# Nanobody variants against a bacterial DUF302 protein

A helix lysine, approached by both CDR1 and CDR2 as well as CDR3 of the starting nanobody, was the most distinctive residue of this site. The target was a bacterial DUF302 domain-containing protein, and the binder a VHH of 117 residues.

Target sequence: MNRNEDLYCVESEKSVAQFVADFAEVVKKNDFVVNNYDTMNMKETFRAHGGTVPDEFDLHMMQVCKPTKADGSLTMNPERAIFMPKFVMVFSKDGKTQVRYLSYSADDIAAFVLDDPKFSESVGQTFVKIRSMIDEVK

Starting nanobody: EVQLVESGGGLVQPGRSLTLSCAASGFTIDDALMGWYRQAPGKQRELVAAIEDDRTYYADSVKGRFTISRDNAKNSIYLQMNSLRPEDTALYYCAATLDEDGGPQYWGQGTQVTVSS

Structure prediction before any mutation:
């Protein structure tokens, strides 16, 4: 685990709302989906469940997924599941929009999902693609 | 262009056998998770058998009766279906997953298997 390699950090001059809207468009353009679009705004989600946050709290937890169902892949090897959820975090901090994305190389994935080099390569490429989509928006 | 072409379907009596074939072009099947799916009338499409490298999967309803295999030289997969039952009646699809953190990217048009007296 290496923070500098594994944690992708981006600062944007866009508002959180603008970054989120633009990122959702780029995700769709690249044949991905934001699976939790209706619940990704954590201020709204906490308040809907009786929670409270300050009005200035602004955090979106955006689950980026392929549009196809991975039922066959997970049936072949359910150990793959630990890398299937892909979350891009977009939040306000000190007046700036911050983006965080934790992802790994194919070699690192292979250390956790053993004897499955096709999966490790596939998800490694997807992680690189998600970082490039963040770059397109920033 | 990626293509998957199924063949070998037909009408057979219960207890008999059929072999389905799926010829792939535009990619090497050794690079993919290859699967046979089926859809019976009024039912959802279901995974019947799959092969990826040396791993195989079979649905409980077909275990011991169906065998998936591949021939990399012909870039093809097969489904040997023995002891066929009326409930095996379905449209059978070949599918390819080249990106294992998702589902199949390519599908054949299907071949009909009808098991009836």
């Amino acid at each position: 685990m290496n923070r500098n390699e594994d944690l992708y950090c981006v600062e944007s001059e866009k508002s959180v709302a603008q970054f989120v809207a633009d990122f959702a468009e780029v995700v769709k353009k690249n044949d991905f989906v934001v699976n939790n679009y209706d619940t990704m705004n954590m201020k709204e989600t906490f308040r809907a469940h009786g929670g409270t946050v300050p009005d200035e709290f602004d955090l979106h937890m955006m689950q980026v997924c392929k549009p196809t169902k991975a039922d066959g892949s997970l049936t072949m090897n359910p150990e793959r599941a630990i890398f299937m959820p892909k979350f891009v975090m977009v939040f306000s901090k000190d007046g700036k929009t911050q983006v965080r994305y934790l992802s790994y190389s194919a070699d690192d994935i292979a250390a956790f999902v053993l004897d499955d080099p096709k999966f490790s390569e596939s998800v490694g490429q997807t992680f690189v693609k998600i970082r490039s989509m963040i770059d397109e928006v920033k | 262009e990626v293509q998957l072409v199924e063949s070998g379907g037909g009408l057979v009596q219960p207890g008999r056998s059929l072999t389905l074939s799926c010829a792939a072009s535009g990619f090497t099947i050794d690079d993919a998770l290859m699967g046979w799916y089926r859809q019976a009338p009024g039912k959802q499409r279901e995974l019947v058998a799959a092969i990826e490298d040396d791993r195989t999967y079979y649905a409980d309803s077909v275990k011991g009766r169906f065998t998936i295999s591949r021939d990399n030289a012909k870039n093809s997969i097969y489904l040997q279906m023995n002891s066929l039952r009326p409930e095996d009646t379905a449209l059978y699809y070949c599918a390819a997953t080249l990106d294992e953190d998702g589902g199949p990217q390519y599908w054949g048009q299907g071949t009909q298997v009808t098991v009836s007296s």

All structures and outcomes were computed rather than measured, so every binding effect is a prediction. Numbering runs sequentially along each chain, without an antibody scheme.

That lysine was target Lys118. Nearby, the binder's CDR2 formed salt bridges with target Arg80 and Asp116, while binder Leu33 and Tyr57 rested on target Met76 and Thr75, respectively. CDR3 reached from the target helix bearing Ser122 to the loop bearing Lys66.

## Round 1: A32Y+D53Y

A32Y+D53Y left the binder's predicted hold on the target far looser than that of the starting design. Binder Ala32 had only grazed target Lys118, whereas binder Asp53 had packed against it and formed a salt bridge. The variant could not be placed reliably on the target, so contacts could neither explain the loss nor assign it to one mutation. The start remained the running best.

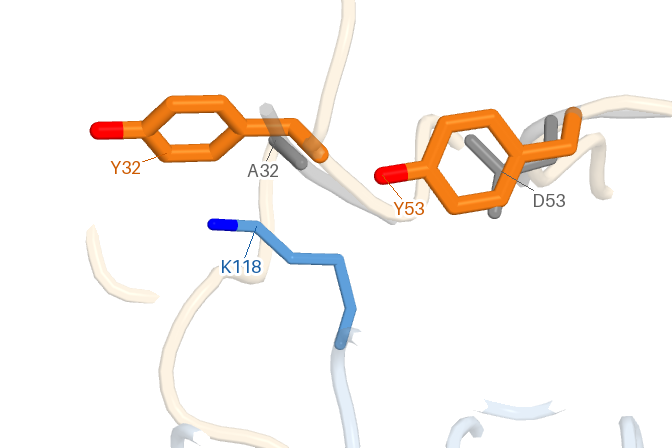
A32Y+D53Y beside target Lys118, with old side chains in gray, new ones in orange and the target residue in blue. Only one of the repeated predictions is pictured each time, with dashes for its possible hydrogen bonds; the description keeps to bonds found in a majority of the models.

## Round 2: G103P

Taken on its own, G103P appeared to disfavor predicted binding strongly and was dropped. The backbone of binder Gly103 had hydrogen-bonded to target Thr68 and to the backbone of target Lys69. Proline lacks an amide hydrogen and restricts backbone angles, so it may have disrupted this pairing, although no trustworthy complex was available to confirm that.

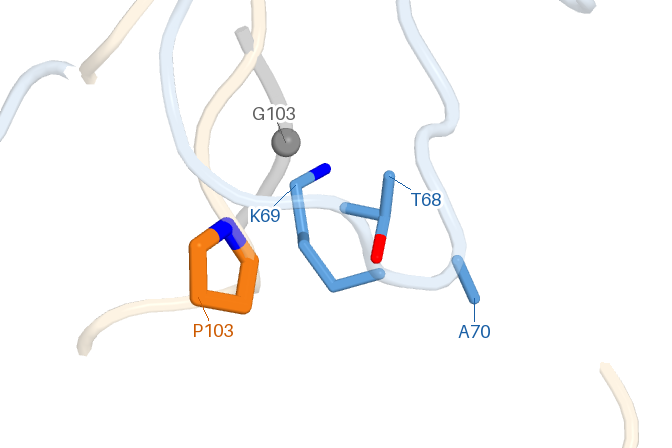
G103P beside target Thr68, Lys69 and Ala70.

## Round 3: R55E+Y57N

The computed effect of R55E+Y57N on binding was detrimental, and the start was retained. Binder Arg55, though close to the like charge of target Arg80, had lain against target Met76 and Asn77, hydrogen-bonded to the Asp115 backbone and formed a salt bridge with Asp116. Binder Tyr57 had covered target Thr75.

The variant's placement was uncertain. Glutamate might have repelled target Asp116, and asparagine offered less packing surface than tyrosine, but these effects were not separated.

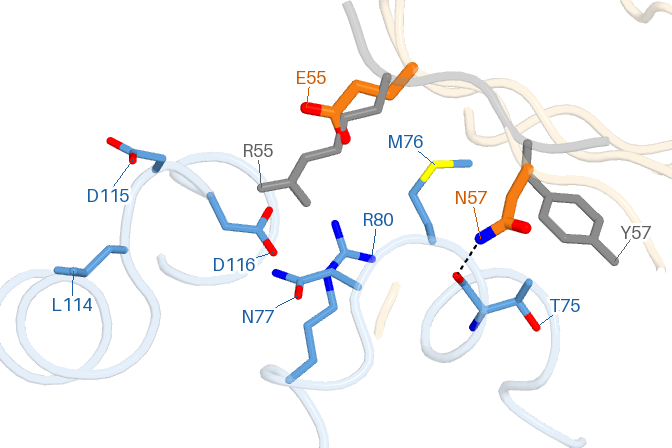
R55E+Y57N with target Thr75, Met76, Asn77, Arg80, Asp115 and Asp116.

## Round 4: A32Y+E100Y

The A32Y+E100Y variant was predicted to bind more avidly than the running best and replaced it. Like the glutamate before it, binder Tyr100 packed against target Arg80, Lys118 and Phe119, with backbone hydrogen bonds to target Ser73 and Ser122. It also added packing against Ser122. Binder position 32 still only brushed target Lys118.

Elsewhere, binder Leu33 reached target Gly72, and binder Asp101 gained a salt bridge to target Lys86 while losing a backbone hydrogen bond to target Ser122. Some CDR2 contacts also lapsed. An aromatic ring plausibly suited the target's phenylalanine and long basic side chains, but the gain belonged to the pair.

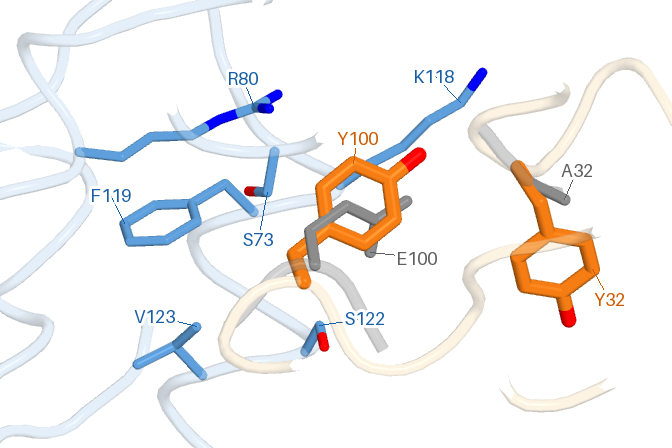
A32Y+E100Y with target Ser73, Arg80, Lys118, Phe119 and Ser122.

## Round 5: Y100H

The Y100H variant was expected to bind more weakly than the running best, so tyrosine stayed. Binder His100 kept the backbone hydrogen bonds and most of the packing but no longer reached target Arg80. Contact with target Lys118 also shifted from binder Asp30 to Asp31. This single mutation suggested that the larger ring mattered, perhaps because it could lie against the arginine.

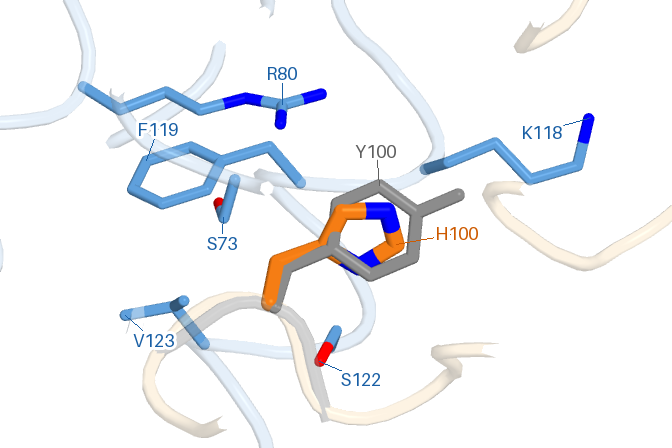
Y100H with target Ser73, Arg80, Lys118, Phe119 and Ser122.

## Round 6: E52M

E52M left the modelled hold on the target looser than that of the running best and was not kept. Binder Glu52 had formed a salt bridge with target Arg80, whereas methionine merely packed there. The mutation removed a like charge near target Asp116, and binder Asp31 and Arg55 gained polar contacts, but the lost salt bridge apparently counted for more.

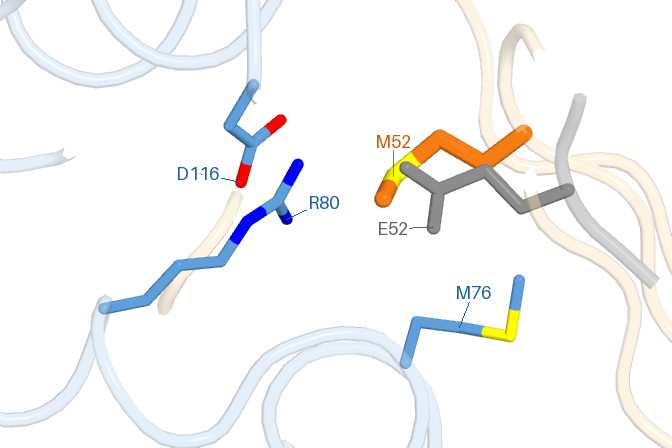
E52M with target Met76, Arg80 and Asp116.

## Round 7: D99E

By itself, D99E appeared to be roughly neutral for predicted binding. Either acid at binder position 99 formed a salt bridge with target Lys66, and binder Asp101 gained packing against that lysine. The flexible lysine probably accommodated the extra methylene. The running best kept its aspartate.

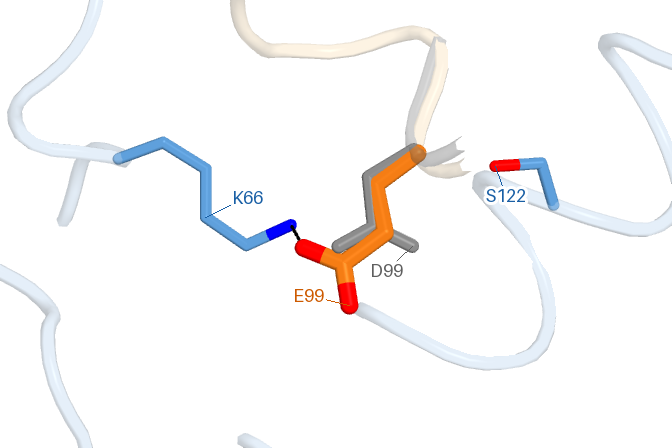
D99E with target Lys66 and Ser122.

## Round 8: Y100H+G103A

The predicted effect of Y100H+G103A on binding was severely detrimental, and neither mutation was kept. No dependable complex showed what became of binder Tyr100's packing or binder Gly103's hydrogen bonds to target Thr68 and Lys69. Histidine alone had cost less in round 5, which implicated alanine in the further drop. Even a methyl group may have been incompatible with this close backbone pairing.

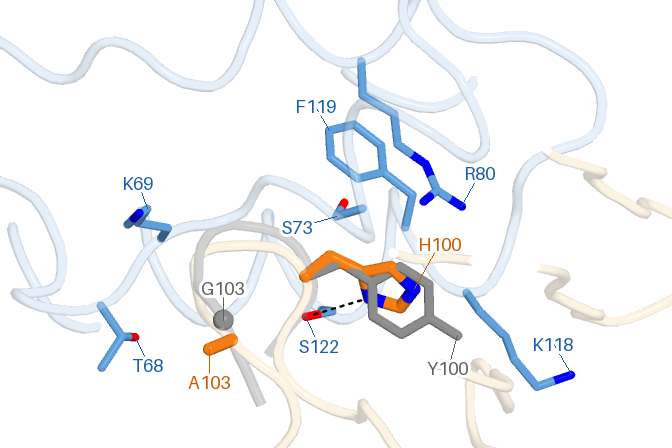
Y100H+G103A with target Thr68, Lys69, Arg80, Lys118 and Phe119.

## Round 9: D53I+T56D

In the models, D53I+T56D was likely to bind more avidly than the running best, and both mutations were carried forward. Binder Ile53 gave up the aspartate's salt bridge to target Lys118 and found no consistent partner. Binder Asp56, like threonine, hardly met target Met76.

The gains lay elsewhere. Binder Asp30 exchanged its backbone hydrogen bond to target Lys118 for a salt bridge, and binder Tyr32 settled against the same lysine. Binder Ala50 met target Met76, while binder Leu33 left target Gly72. The benefit may thus have been indirect, and neither mutation could be credited alone.

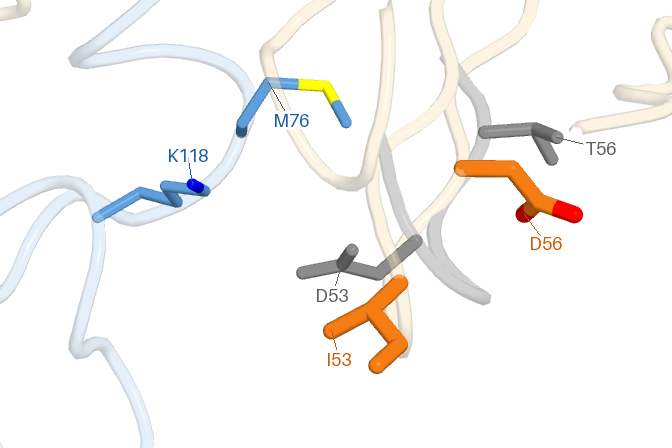
D53I+T56D with target Met76 and Lys118.

## Round 10: E52Q+D101E

The E52Q+D101E variant was expected to bind far more weakly than the running best and was set aside. Binder Gln52 made a hydrogen bond to target Arg80 in place of the salt bridge and stopped packing against target Met76. Binder Glu101 kept its contacts with target Lys86, Val123 and Thr126 and added Met84, but lost the salt bridge to target Lys66.

Binder Arg55 also lost its bridge to target Asp116. Poorer charge pairing was a reasonable explanation, consistent with E52M, although each mutation's share was unknown.

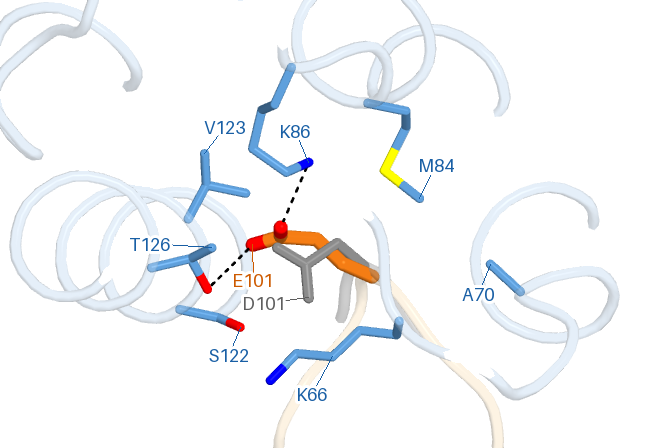
D101E with target Lys66, Met84, Lys86, Val123 and Thr126.

## Round 11: L33R+A50L

L33R+A50L left the predicted grip much looser, and the running best stood. Binder Leu33 had rested on target Met76, whereas arginine lay against target Ser73 and brought a positive charge near target Arg80. Binder Leu50 kept alanine's contact with target Met76 and added Gly72. Around target Lys118, binder Asp31 and Ile53 took over from Asp30 and Tyr32. Repulsion and lost hydrophobic contact at position 33 were plausible causes, though crowding by the new leucine was not excluded.

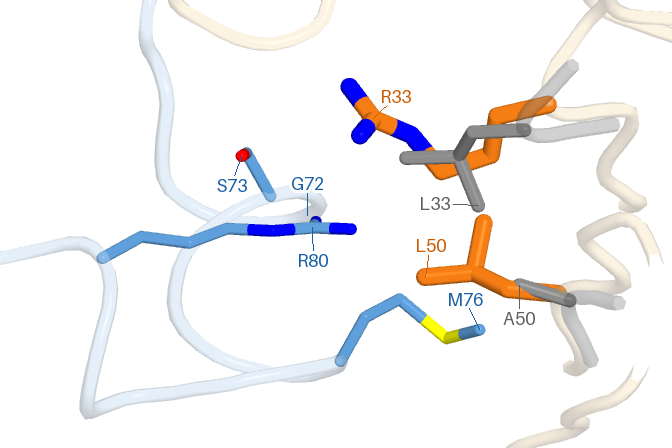
L33R+A50L with target Gly72, Ser73, Met76 and Arg80.

## Round 12: D30K+Y32F

Taken as a pair, D30K+Y32F appeared to disfavor computed binding and was discarded. Binder Asp30 had formed a salt bridge with target Lys118, and binder Tyr32 had packed against it. Neither replacement stayed in contact with the target. Reversing a charge beside the lysine was the simplest explanation, but the missing tyrosine hydroxyl might also have mattered.

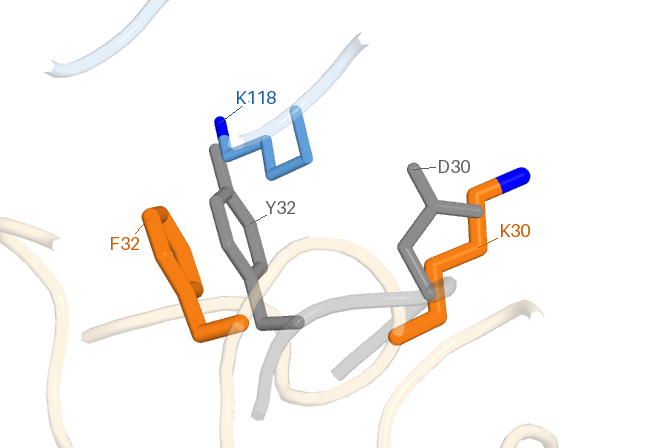
D30K+Y32F beside target Lys118.

## Round 13: L33S+Y100F

The modelled effect of L33S+Y100F on binding was detrimental, leaving the running best unchanged. Binder Phe100 reproduced the tyrosine's contacts, but binder Ser33 scarcely reached target Met76, which also lost contact with binder Ala50. Target Lys118 paired with binder Asp31 instead of Asp30 and parted from binder Tyr32. The pattern pointed toward reduced cover of the methionine, without proving phenylalanine harmless.

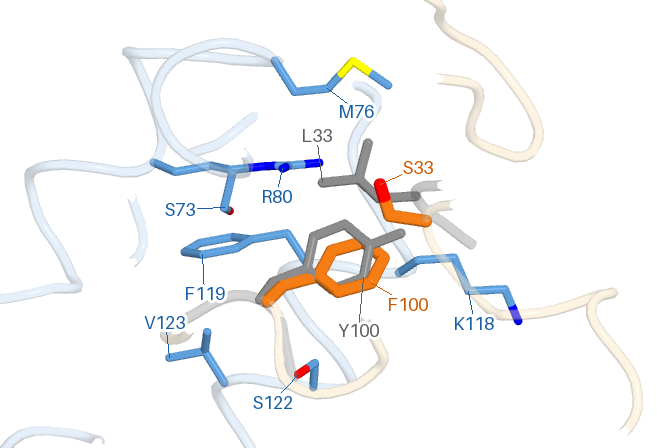
L33S+Y100F with target Met76, Arg80, Lys118, Phe119 and Ser122.

## Round 14: E52F+D56Y

The E52F+D56Y variant was predicted to bind far less avidly than the running best and was not adopted. Binder Glu52 had touched target Met76 and paired with target Arg80, while binder Asp56 had only skimmed the methionine. The variant had no reliable bound arrangement. Loss of the acid fitted the other results at position 52, and the bulk of either ring may have added to the cost.

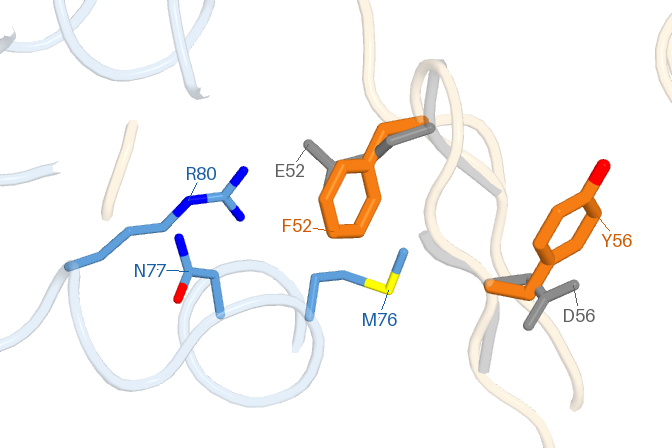
E52F+D56Y laid onto the earlier design's pose, with target Met76, Asn77 and Arg80.

## Round 15: I53Y

The I53Y variant was expected to bind more tightly than the running best and took its place. Where isoleucine had made no lasting contact, binder Tyr53 lay against target Asp116, Pro117 and Lys118, hydrogen-bonding to Asp116 and the Lys118 backbone. Binder Asp30 also gained packing against that lysine.

A broad ring with a polar tip seemed to suit this junction of loop and helix. It apparently outweighed the loss of binder Arg55's packing against target Met76 and of backbone hydrogen bonds from binder Leu98 to target Ser122 and binder Tyr100 to target Ser73.

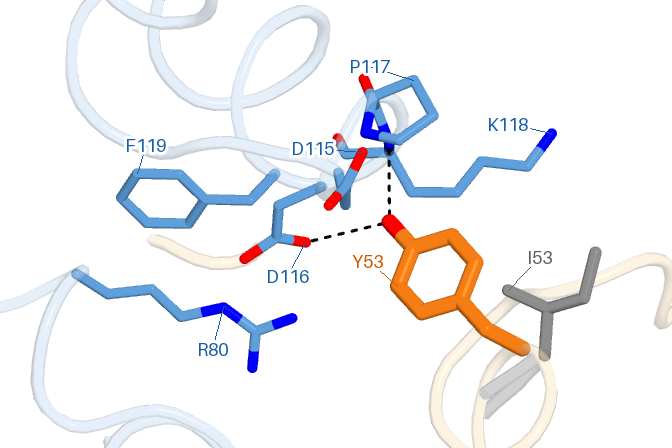
I53Y with target Asp116, Pro117, Lys118 and their neighbors.

## The best design

The round 15 variant was the best overall, with predicted binding far better than that of the start.

Final nanobody: EVQLVESGGGLVQPGRSLTLSCAASGFTIDDYLMGWYRQAPGKQRELVAAIEYDRDYYADSVKGRFTISRDNAKNSIYLQMNSLRPEDTALYYCAATLDYDGGPQYWGQGTQVTVSS

It carried A32Y+D53Y+T56D+E100Y. The first two mutations had fared very poorly together in round 1, so their value evidently depended on T56D, E100Y or both. The contacts did not reveal why.

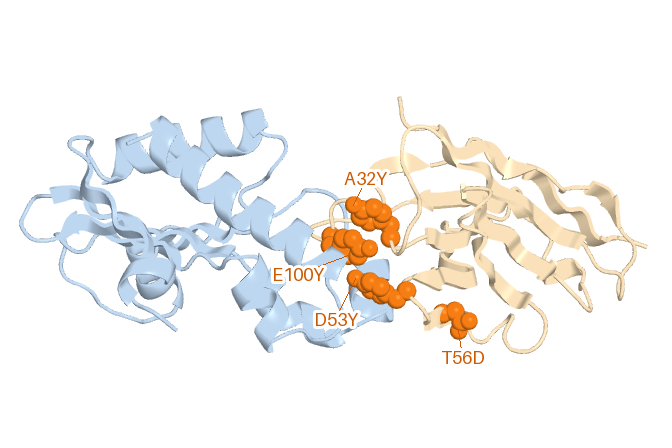
The final complex, with the target in pale blue, the binder in pale orange and side chains that differ from the start as orange spheres.

## What the target wanted from a binder

The predictions favored tyrosine at binder position 100, against target Arg80, Lys118 and Phe119. In a background containing it and binder Asp56, they also favored tyrosine at binder position 53, along target Asp116 to Lys118. Binder Asp30 and Tyr32 completed the lysine's surroundings, although neither was tested alone.

They also favored acids opposite the target's basic residues: binder Glu52 for target Arg80, either acid at binder position 99 for target Lys66 and, less certainly, binder Asp101 for target Lys86. Around target Thr75, Met76 and Asn77, the preferred binders kept hydrophobic Leu33, small Ala50, Arg55 and Tyr57. Binder position 103 was best left as glycine, paired with the target loop at Thr68 and Lys69.

The predictions argued against replacing that glycine, neutralizing binder Glu52 or putting histidine at position 100. On the weaker evidence of paired mutations, they also discouraged charge reversal at binder positions 30 and 55 and a polar or positive side chain at position 33.